Designing a minibinder for a bacterial pyridoxamine 5'-phosphate oxidase domain

The site posed a problem of mixed chemistry: aromatic and aliphatic side chains, which favor burial, lay among charged groups and exposed backbone, which need water or polar partners. The target was a bacterial pyridoxamine 5'-phosphate oxidase N-terminal domain-containing protein, and the binder was a helical chain of 72 residues. All structures and binding outcomes here were computed, not measured.

Target sequence: MTDSDAAAAPGPPGPPGPMTTEEMEIFLAGGEVCRVSCLDDDGWPYAAPVWHEYSDGGFYLVGREESQWAIYMSRNPSTFICIDTVAVPQKVLVKGAAEVIERPNVGGKWVEIARRMSVRYLGEDGPKYLEPSLSDPRWLIFIRPKTIKTWRGNFSRLQ

Starting binder: MTVEELLKEIKKALDANDIKEAASIYIGYASSNGLLYDPKFMKEVLRRLKKEFGATNEKLAALVQEFFKQID

Structure prediction before any mutation:
């Protein structure tokens, strides 16, 4: 990244505080991995870093058949998502309920979501890297928000 | 270890068809540097392996699949 981004992109819109809907959507469309939590079979928290796609008012997650977080969510829908950044203080905190859209399958709705995720997280060649594994079954899980809390700071720490 | 040294070690493992070792090298470096779940870093590694080190799409796909298998 060149210094021109810092010089040519004056400070963020607005004062520190909750994000507008547009700011949140821009943030969620970026490249940040979510930290999703769920409850294991004994009721203890389990958390994992997971790729996500925010659309339709919630979060799509695609999991390998063996993914423990997907298995736990299929048994207890109580979830929480944290997405944040280190350099600029930003966070999105989501209390949500997991809905199993598709149990592990090949060729289902998850395929096009996974392709979009592969571009977002792996770049333009992502679908090529995904393609050999499309025959491996995947969960499709949608986390429906119950509440969303957001925060965006400014660049005051640079002063 | 520098990123340049990382890329060379990953490529060496890919050329030897040791996909598990290639993924392990990436994971070790990325974990030690707080980059394991940073998509920007993974994108850059894949891009450089392809463009600067000549890794094939076949090898890179295998690396990506093995990475997800190991961290799951």
């Amino acid at each position: 990244m060149t210094d021109s981004d810092a010089a040519a992109a004056p400070g963020p819109p607005g004062p520190p505080g909750p994000m507008t809907t547009e700011e949140m959507e821009i943030f969620l469309a970026g490249g940040e991995v979510c930290r999703v939590s769920c409850l294991d079979d004994d009721g203890w928290p389990y958390a994992a870093p997971v790729w996500h796609e925010y659309s339709d008012g919630g979060f799509y997650l695609v999991g390998r058949e063996e993914s423990q977080w997907a298995i736990y969510m299929s048994r207890n829908p109580s979830t929480f998502i944290c997405i944040d950044t280190v350099a600029v203080p930003q966070k999105v905190l989501v209390k949500g309920a997991a809905e199993v859209i598709e149990r592990p399958n090949v060729g289902g709705k998850w395929v096009e979501i996974a392709r979009r995720m592969s571009v977002r997280y792996l770049g333009e060649d992502g679908p090529k890297y995904l393609e050999p594994s499309l025959s491996d079954p995947r969960w499709l899980i949608f986390i429906r928000p119950k509440t969303i809390k957001t925060w965006r700071g400014n660049f005051s720490r640079l002063q | 270890m520098t990123v340049e040294e990382l890329l060379k070690e990953i490529k060496k493992a890919l050329d030897a068809n040791d996909i598990k070792e290639a993924a392990s090298i990436y994971i070790g470096y990325a974990s030690s540097n707080g980059l394991l779940y940073d998509p920007k870093f993974m994108k850059e590694v894949l891009r450089r392996l392809k463009k600067e080190f000549g890794a094939t799409n076949e090898k890179l796909a295998a690396l990506v699949q093995e990475f997800f298998k190991q961290i799951d």

Each step made three mutations in the template, the best design up to that point, and was compared with it. Mutated positions belong to the binder, and the residues they touched belong to the target.

Step 1 was Lys43Gly + Leu60Tyr + Val64Ile. Lys43 had hydrogen-bonded to the backbone of Arg120 and lain along Tyr121, Leu122 and Gly123, while Leu60 and Val64 rested on Tyr129. The variant scored below the template and could not be placed reliably. Removing the lysine side chain or crowding Tyr129 may have been responsible.

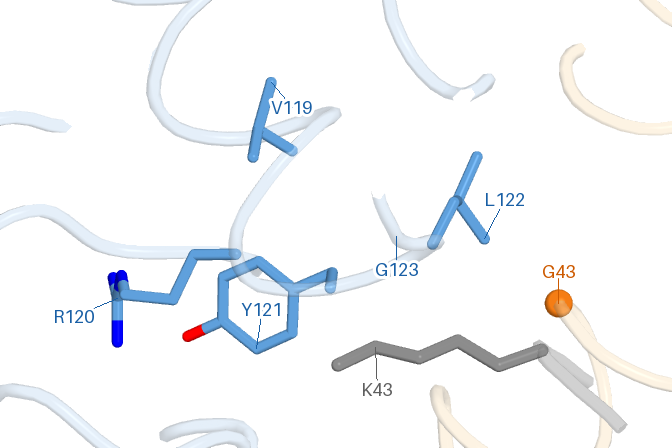
Lys43Gly beside target residues Val119 to Gly123, with the old side chain gray, the new orange and the target blue. Throughout, dashed lines are the polar contacts of just the one model drawn; only those that persist from model to model count as bonds in the text.

Step 2 tried Ala16Lys + Pro39Ser + Lys69Arg. Pro39 had packed against Val33 and Tyr121, Lys69 grazed Arg64, and Ala16 had no lasting contact. The modelled interaction got stronger, and this became the template. Ser39 hydrogen-bonded to the backbone of Gly31 and kept Tyr121, while the binder's Tyr37 picked up Val33. The new bond plausibly helped, although Arg69 sat near the like-charged Arg64.

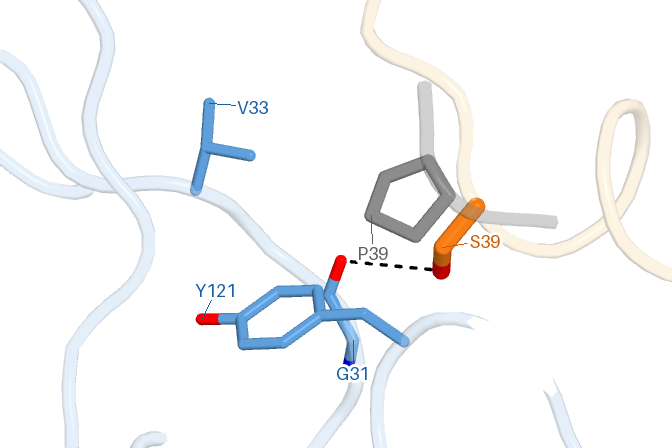
Pro39Ser with target Gly31, Val33 and Tyr121.

Step 3, Leu60Arg + Ala61Pro + Gln65Leu, changed the fourth helix, where Leu60 touched Tyr129, Ala61 touched Tyr129 and Pro132, and Gln65 met Ser133. It was far inferior by the score, with no dependable binding mode. Proline may have disrupted the helix, and arginine brought charge to a hydrophobic contact.

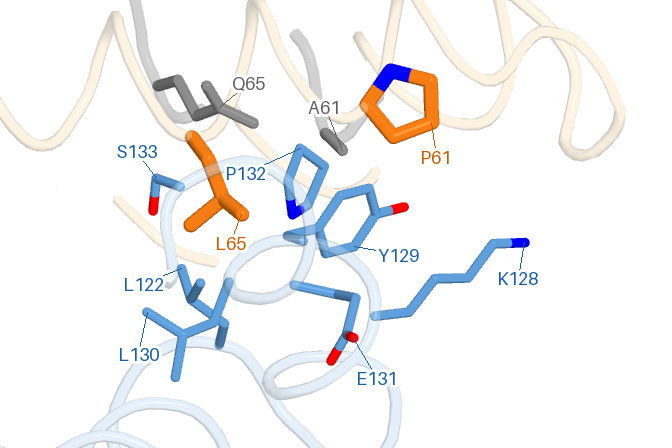
Gln65Leu and Ala61Pro near target Tyr129, Pro132 and Ser133.

In step 4, Lys50Phe + Leu60Met + Phe68Tyr replaced a salt bridge to Asp125 and contacts with Tyr129 and Trp51, respectively. The design scored far below the template, and its placement was uncertain. Leaving Asp125 without its lysine was one possible cost.

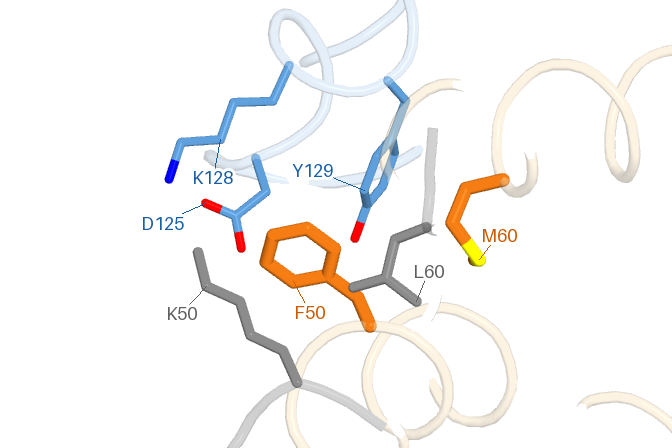
Lys50Phe and Leu60Met with target Asp125, Lys128 and Tyr129.

Step 5 introduced Tyr37His + Ser39Asn + Lys40Ala. Tyr37 had covered Val33 and Pro49, Ser39 had bonded to Gly31, and Lys40 had no steady partner. The score was essentially unchanged, so the template stayed. His37 kept only Pro49, Asn39 bonded to Trp51 instead, and the binder's Lys43 lost its hold on Arg120, Tyr121 and Gly123. Gains and losses may have cancelled.

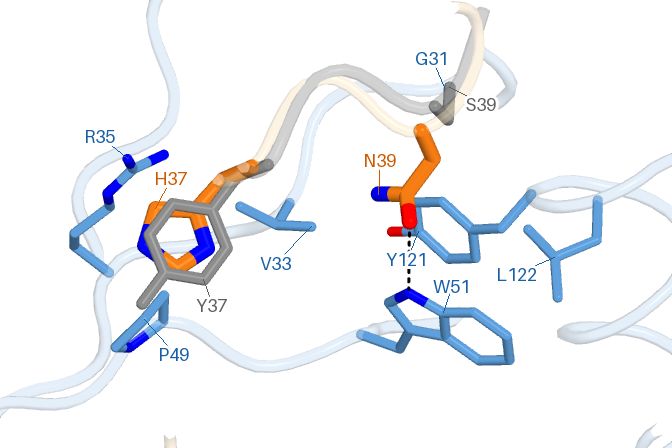
Ser39Asn and Tyr37His among target Gly31, Val33, Pro49, Trp51 and Tyr121.

Step 6 combined Tyr37His + Arg47Lys + Asn57Asp. Tyr37 lay on Val33 and Pro49, Asn57 brushed Lys128 and Tyr129, and Arg47 made no regular contact. This variant was superior by the score and was carried forward. His37 retained both partners, and Asp57 formed a salt bridge with Lys128. That pairing may have contributed, despite the nearby negative charge of the target's Asp125.

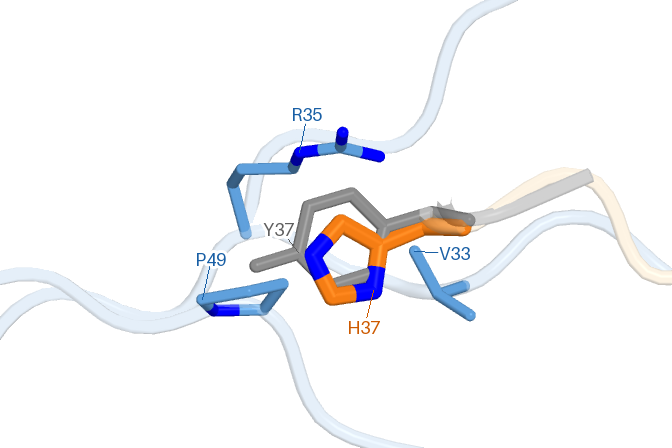
Tyr37His with target Val33, Arg35 and Pro49.

Step 7 was Met42Leu + Ala61Arg + Gln65Arg. Met42 had touched Leu122, Ala61 sat against Tyr129 and Pro132, and Gln65 now hydrogen-bonded to Ser133 and the Tyr129 backbone. The modelled interaction became much weaker, and no trustworthy complex emerged. An arginine probably could not fit where alanine had been.

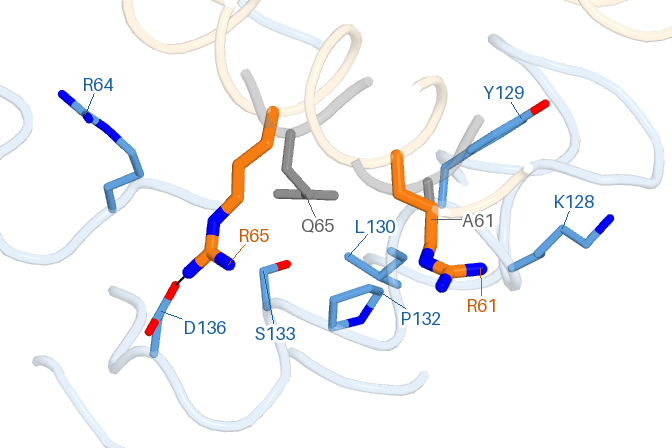
Ala61Arg and Gln65Arg near target Tyr129, Pro132 and Ser133.

Step 8 made Ser39Pro + Ala55Val + Gln65Asn, altering the serine bonded to Gly31, an alanine without steady contacts, and the glutamine bonded to Tyr129 and Ser133. It scored below the template. Pro39 returned to Val33 and Tyr121 without the hydrogen bond, and Asn65 only skimmed Arg64, Ser133 and Asp136. Asparagine, one carbon shorter, apparently could not reproduce glutamine's bonds.

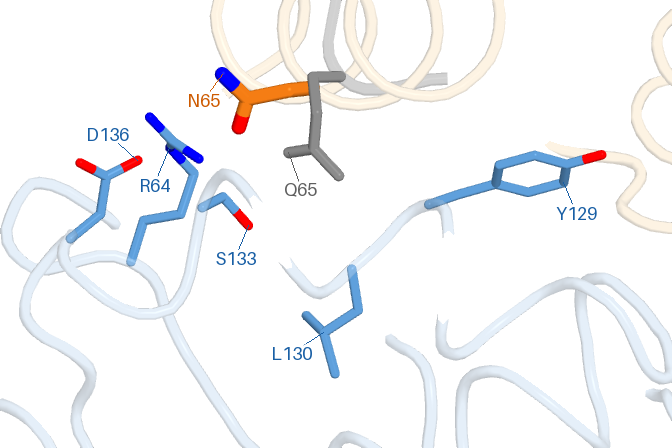
Gln65Asn with target Arg64, Tyr129, Ser133 and Asp136.

Step 9 tested Leu46Ile + Lys50Tyr + Ala61Lys. Leu46 had spanned Leu122 and Tyr129, Lys50 paired with Asp125, and Ala61 nestled against Tyr129 and Pro132. The result was far inferior by the score and lacked a reliable pose. The lost salt bridge and the added bulk at position 61 were both suspects.

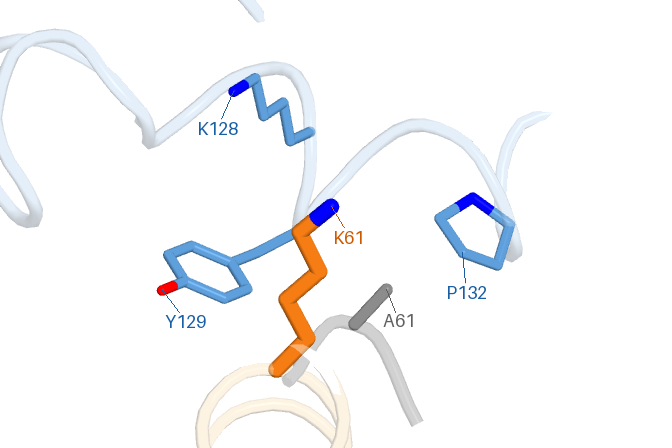
Ala61Lys beside target Lys128, Tyr129 and Pro132.

Step 10 brought His37Tyr + Lys40Pro + Gln65Asn. His37 had contacted Val33 and Pro49, Lys40 nothing consistently, and Gln65 both Tyr129 and Ser133. The modelled interaction weakened. Tyr37 kept the same partners, while Asn65 bonded to Arg64 instead. The shorter amide may again have been costly, as may a proline within the third helix.

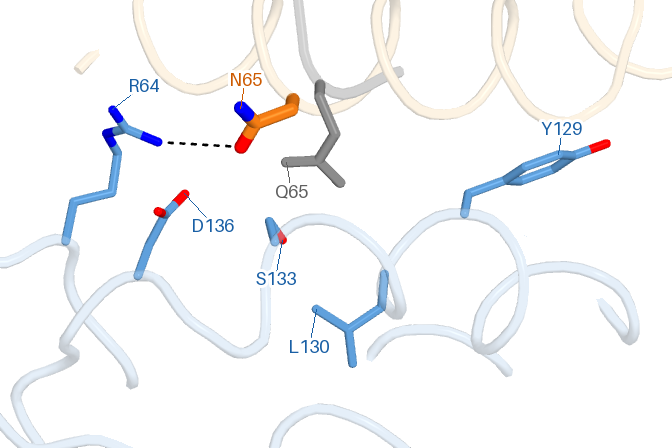
Gln65Asn near target Arg64, Tyr129 and Ser133.

In step 11, Leu46Val + Gln65Leu + Asp72Glu altered the contact with Leu122 and Tyr129, the bonds to Tyr129 and Ser133, and the terminal residue resting on Arg64. The variant scored far below the template, with no convincing placement. Valine may have left a hydrophobic gap, and a leucine side chain cannot hydrogen-bond.

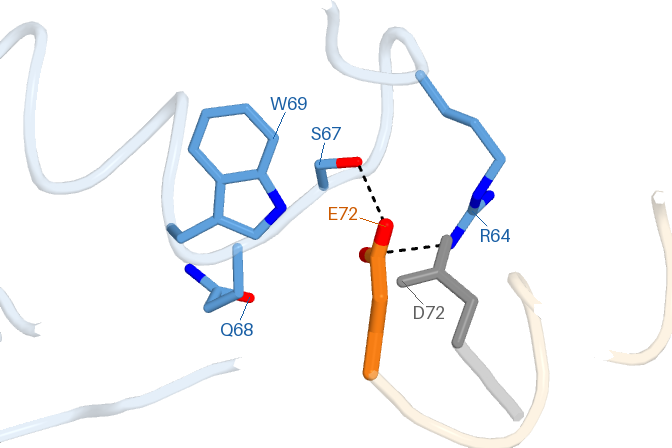
Asp72Glu with target Arg64, Ser67, Gln68 and Trp69.

Step 12 was His37Met + Ser39Arg + Leu60Ile, at residues touching Val33 and Pro49, Gly31 and Tyr121, and Tyr129, respectively. By the score it was greatly inferior. Met37 additionally reached Arg35, Arg39 bonded to the Gly30 backbone, and Ile60 stayed on Tyr129. The binder's Lys43 lost Arg120, Tyr121 and Gly123, but a similar loss had been tolerated in step 5, so the contacts did not fully explain the drop.

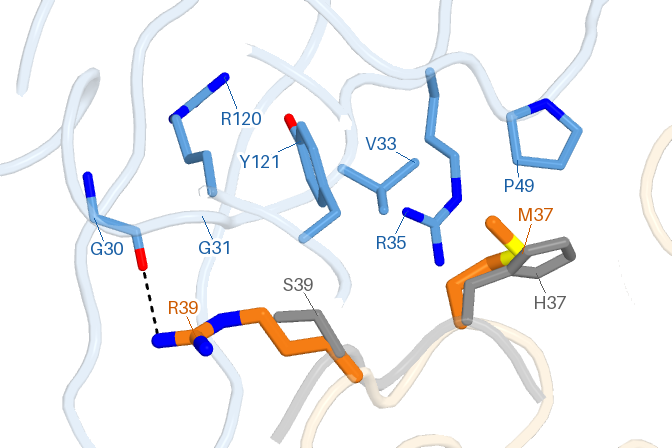
Ser39Arg and His37Met among target Gly30, Gly31, Val33, Arg35, Pro49 and Tyr121.

Step 13 applied His37Tyr + Asp57Phe + Phe68Met. His37 had lain on Val33 and Pro49, Asp57 paired with Lys128, and Phe68 packed against Trp51. The design scored below the template. Tyr37 and Met68 kept those partners, Phe57 lay across Asp125, Lys128 and Tyr129, and the binder's Met42 left Leu122. A nonpolar ring over charged groups, or the loss of aromatic packing on Trp51, could have been the cause.

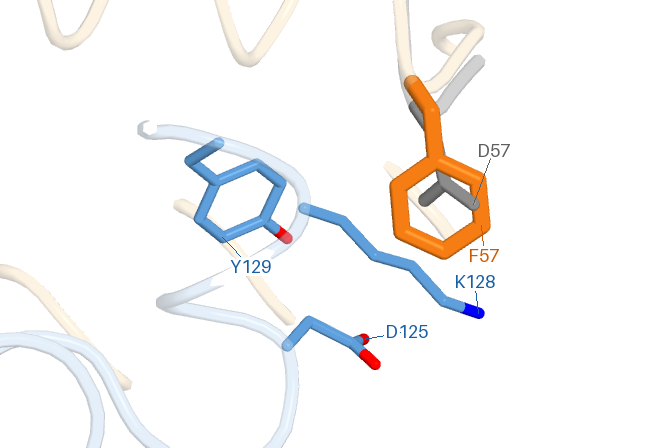
Asp57Phe against target Asp125, Lys128 and Tyr129.

Step 14 consisted of Lys43Arg + Leu60Ala + Asp72Lys. Lys43 had followed the stretch from Arg120 to Gly123, Leu60 touched Tyr129, and Asp72 touched Arg64. The modelled interaction got much weaker. Arg43 bonded to the backbones of both Arg120 and Tyr121, Ala60 still touched Tyr129, and Lys72 lost steady contact. Thinner cover of Tyr129 and a charge reversal near Arg64 probably outweighed the added hydrogen bonding.

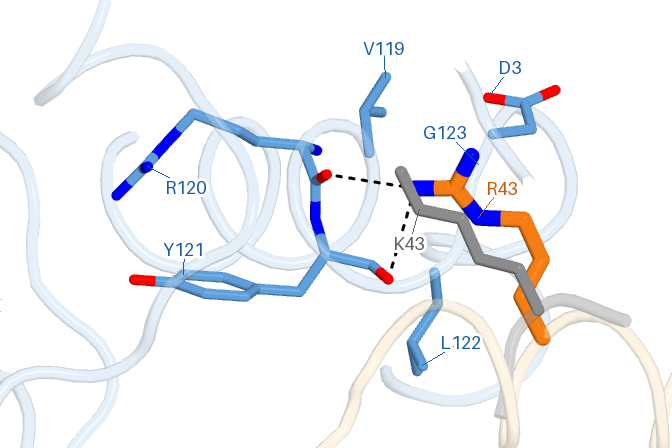
Lys43Arg along target Val119 to Gly123.

Step 15 was Tyr26Leu + His37Tyr + Asp57Asn. Tyr26 had no persistent target contact, His37 touched Val33 and Pro49, and Asp57 paired with Lys128 near Asp125. It scored above the template and replaced it. Tyr37 kept both partners, Asn57 only brushed Lys128 and Tyr129, and the binder's Met42 lost Leu122. The contacts offered no clear explanation. Since positions 37 and 57 had reverted, the step 6 salt bridge was evidently dispensable; Leu26 may have acted through the binder's own fold.

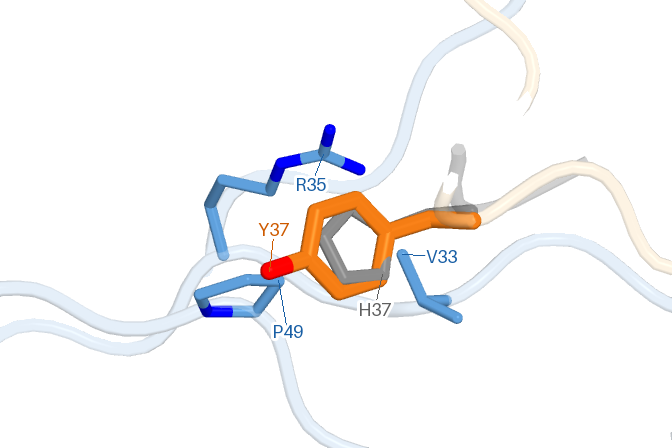
His37Tyr with target Val33, Arg35 and Pro49.

Step 16 tried Val64Tyr + Gln65Leu + Arg69Glu. The binder's Val64 had packed on Tyr129, Gln65 on Pro132 and Ser133, and Arg69 on the target's Arg64. The variant was far inferior by the score and could not be positioned with confidence. Tyrosine was probably too large for valine's space, and the amide at position 65 was gone too.

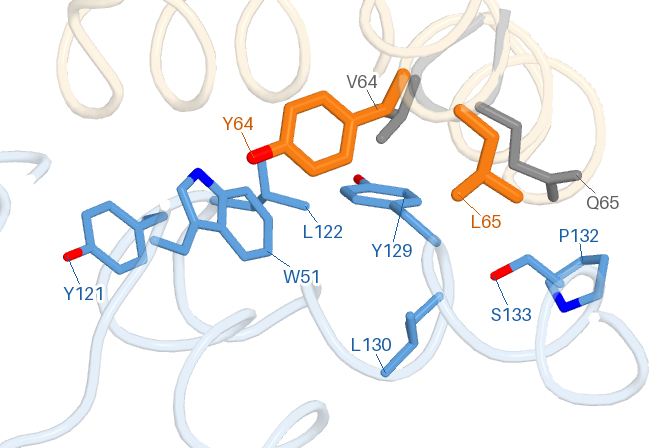
Val64Tyr and Gln65Leu near target Tyr129, Pro132 and Ser133, with the variant laid onto the earlier design's pose.

Step 17 made Tyr37Phe + Gln65Trp + Asp72Glu. Tyr37 had covered Val33 and Pro49, Gln65 met Pro132 and Ser133, and Asp72 formed a salt bridge with Arg64. It scored far below the template. Phe37 kept its contacts, and Glu72 kept the bridge while bonding to Ser67, but Trp65 touched only Ser133. The bulky indole seemed the likeliest cause.

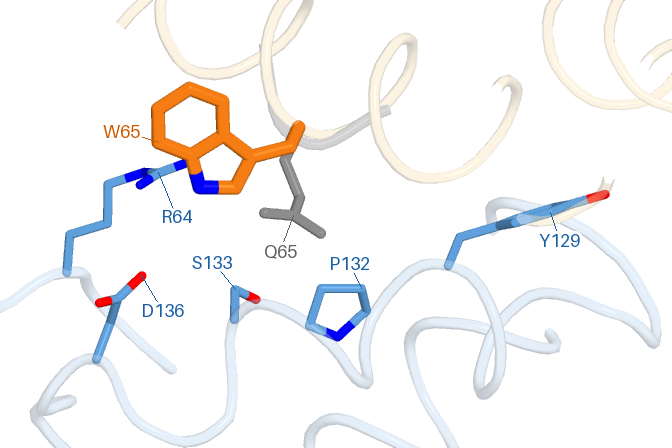
Gln65Trp with target Arg64, Tyr129, Pro132, Ser133 and Asp136.

The best design came from step 15. It scored far above the start, had a confidently predicted interface, and carried Ala16Lys + Tyr26Leu + Pro39Ser + Arg47Lys + Lys69Arg.

Final binder: MTVEELLKEIKKALDKNDIKEAASILIGYASSNGLLYDSKFMKEVLKRLKKEFGATNEKLAALVQEFFRQID

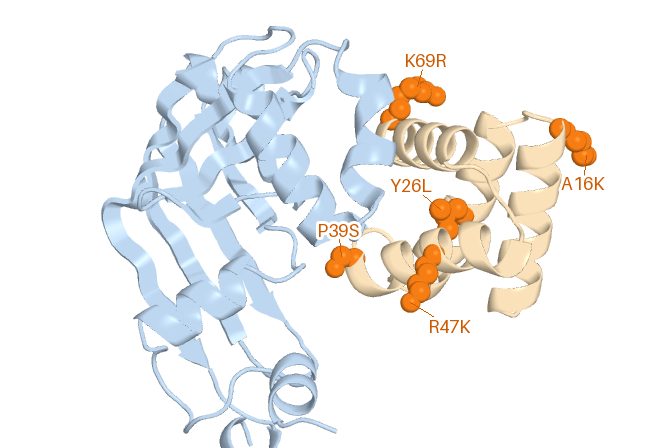
The final complex, with the target pale blue, the binder pale orange and side chains that differ from the start as orange spheres.

No mutation was tested alone, so individual preferences remained inferences. The predictions favored a close-fitting hydrophobic cluster of binder Leu46, Leu60, Ala61 and Val64 around the target's Tyr129, with Phe68 on Trp51 and tyrosine or histidine at position 37 over Val33 and Pro49. Around these they favored specific polar partners: a small Ser39 for the Gly31 backbone, Lys43 for the Arg120 backbone, Lys50 for Asp125, Gln65 beside Pro132 and Ser133, and an acidic residue 72 for the target's Arg64.

The changes to avoid, by these predictions, were bulk or proline at binder position 61, a large ring at 64, an aromatic in place of Lys50, and a positive charge at 72. Every variant that replaced Leu60 or Gln65 also scored lower, making both worth preserving.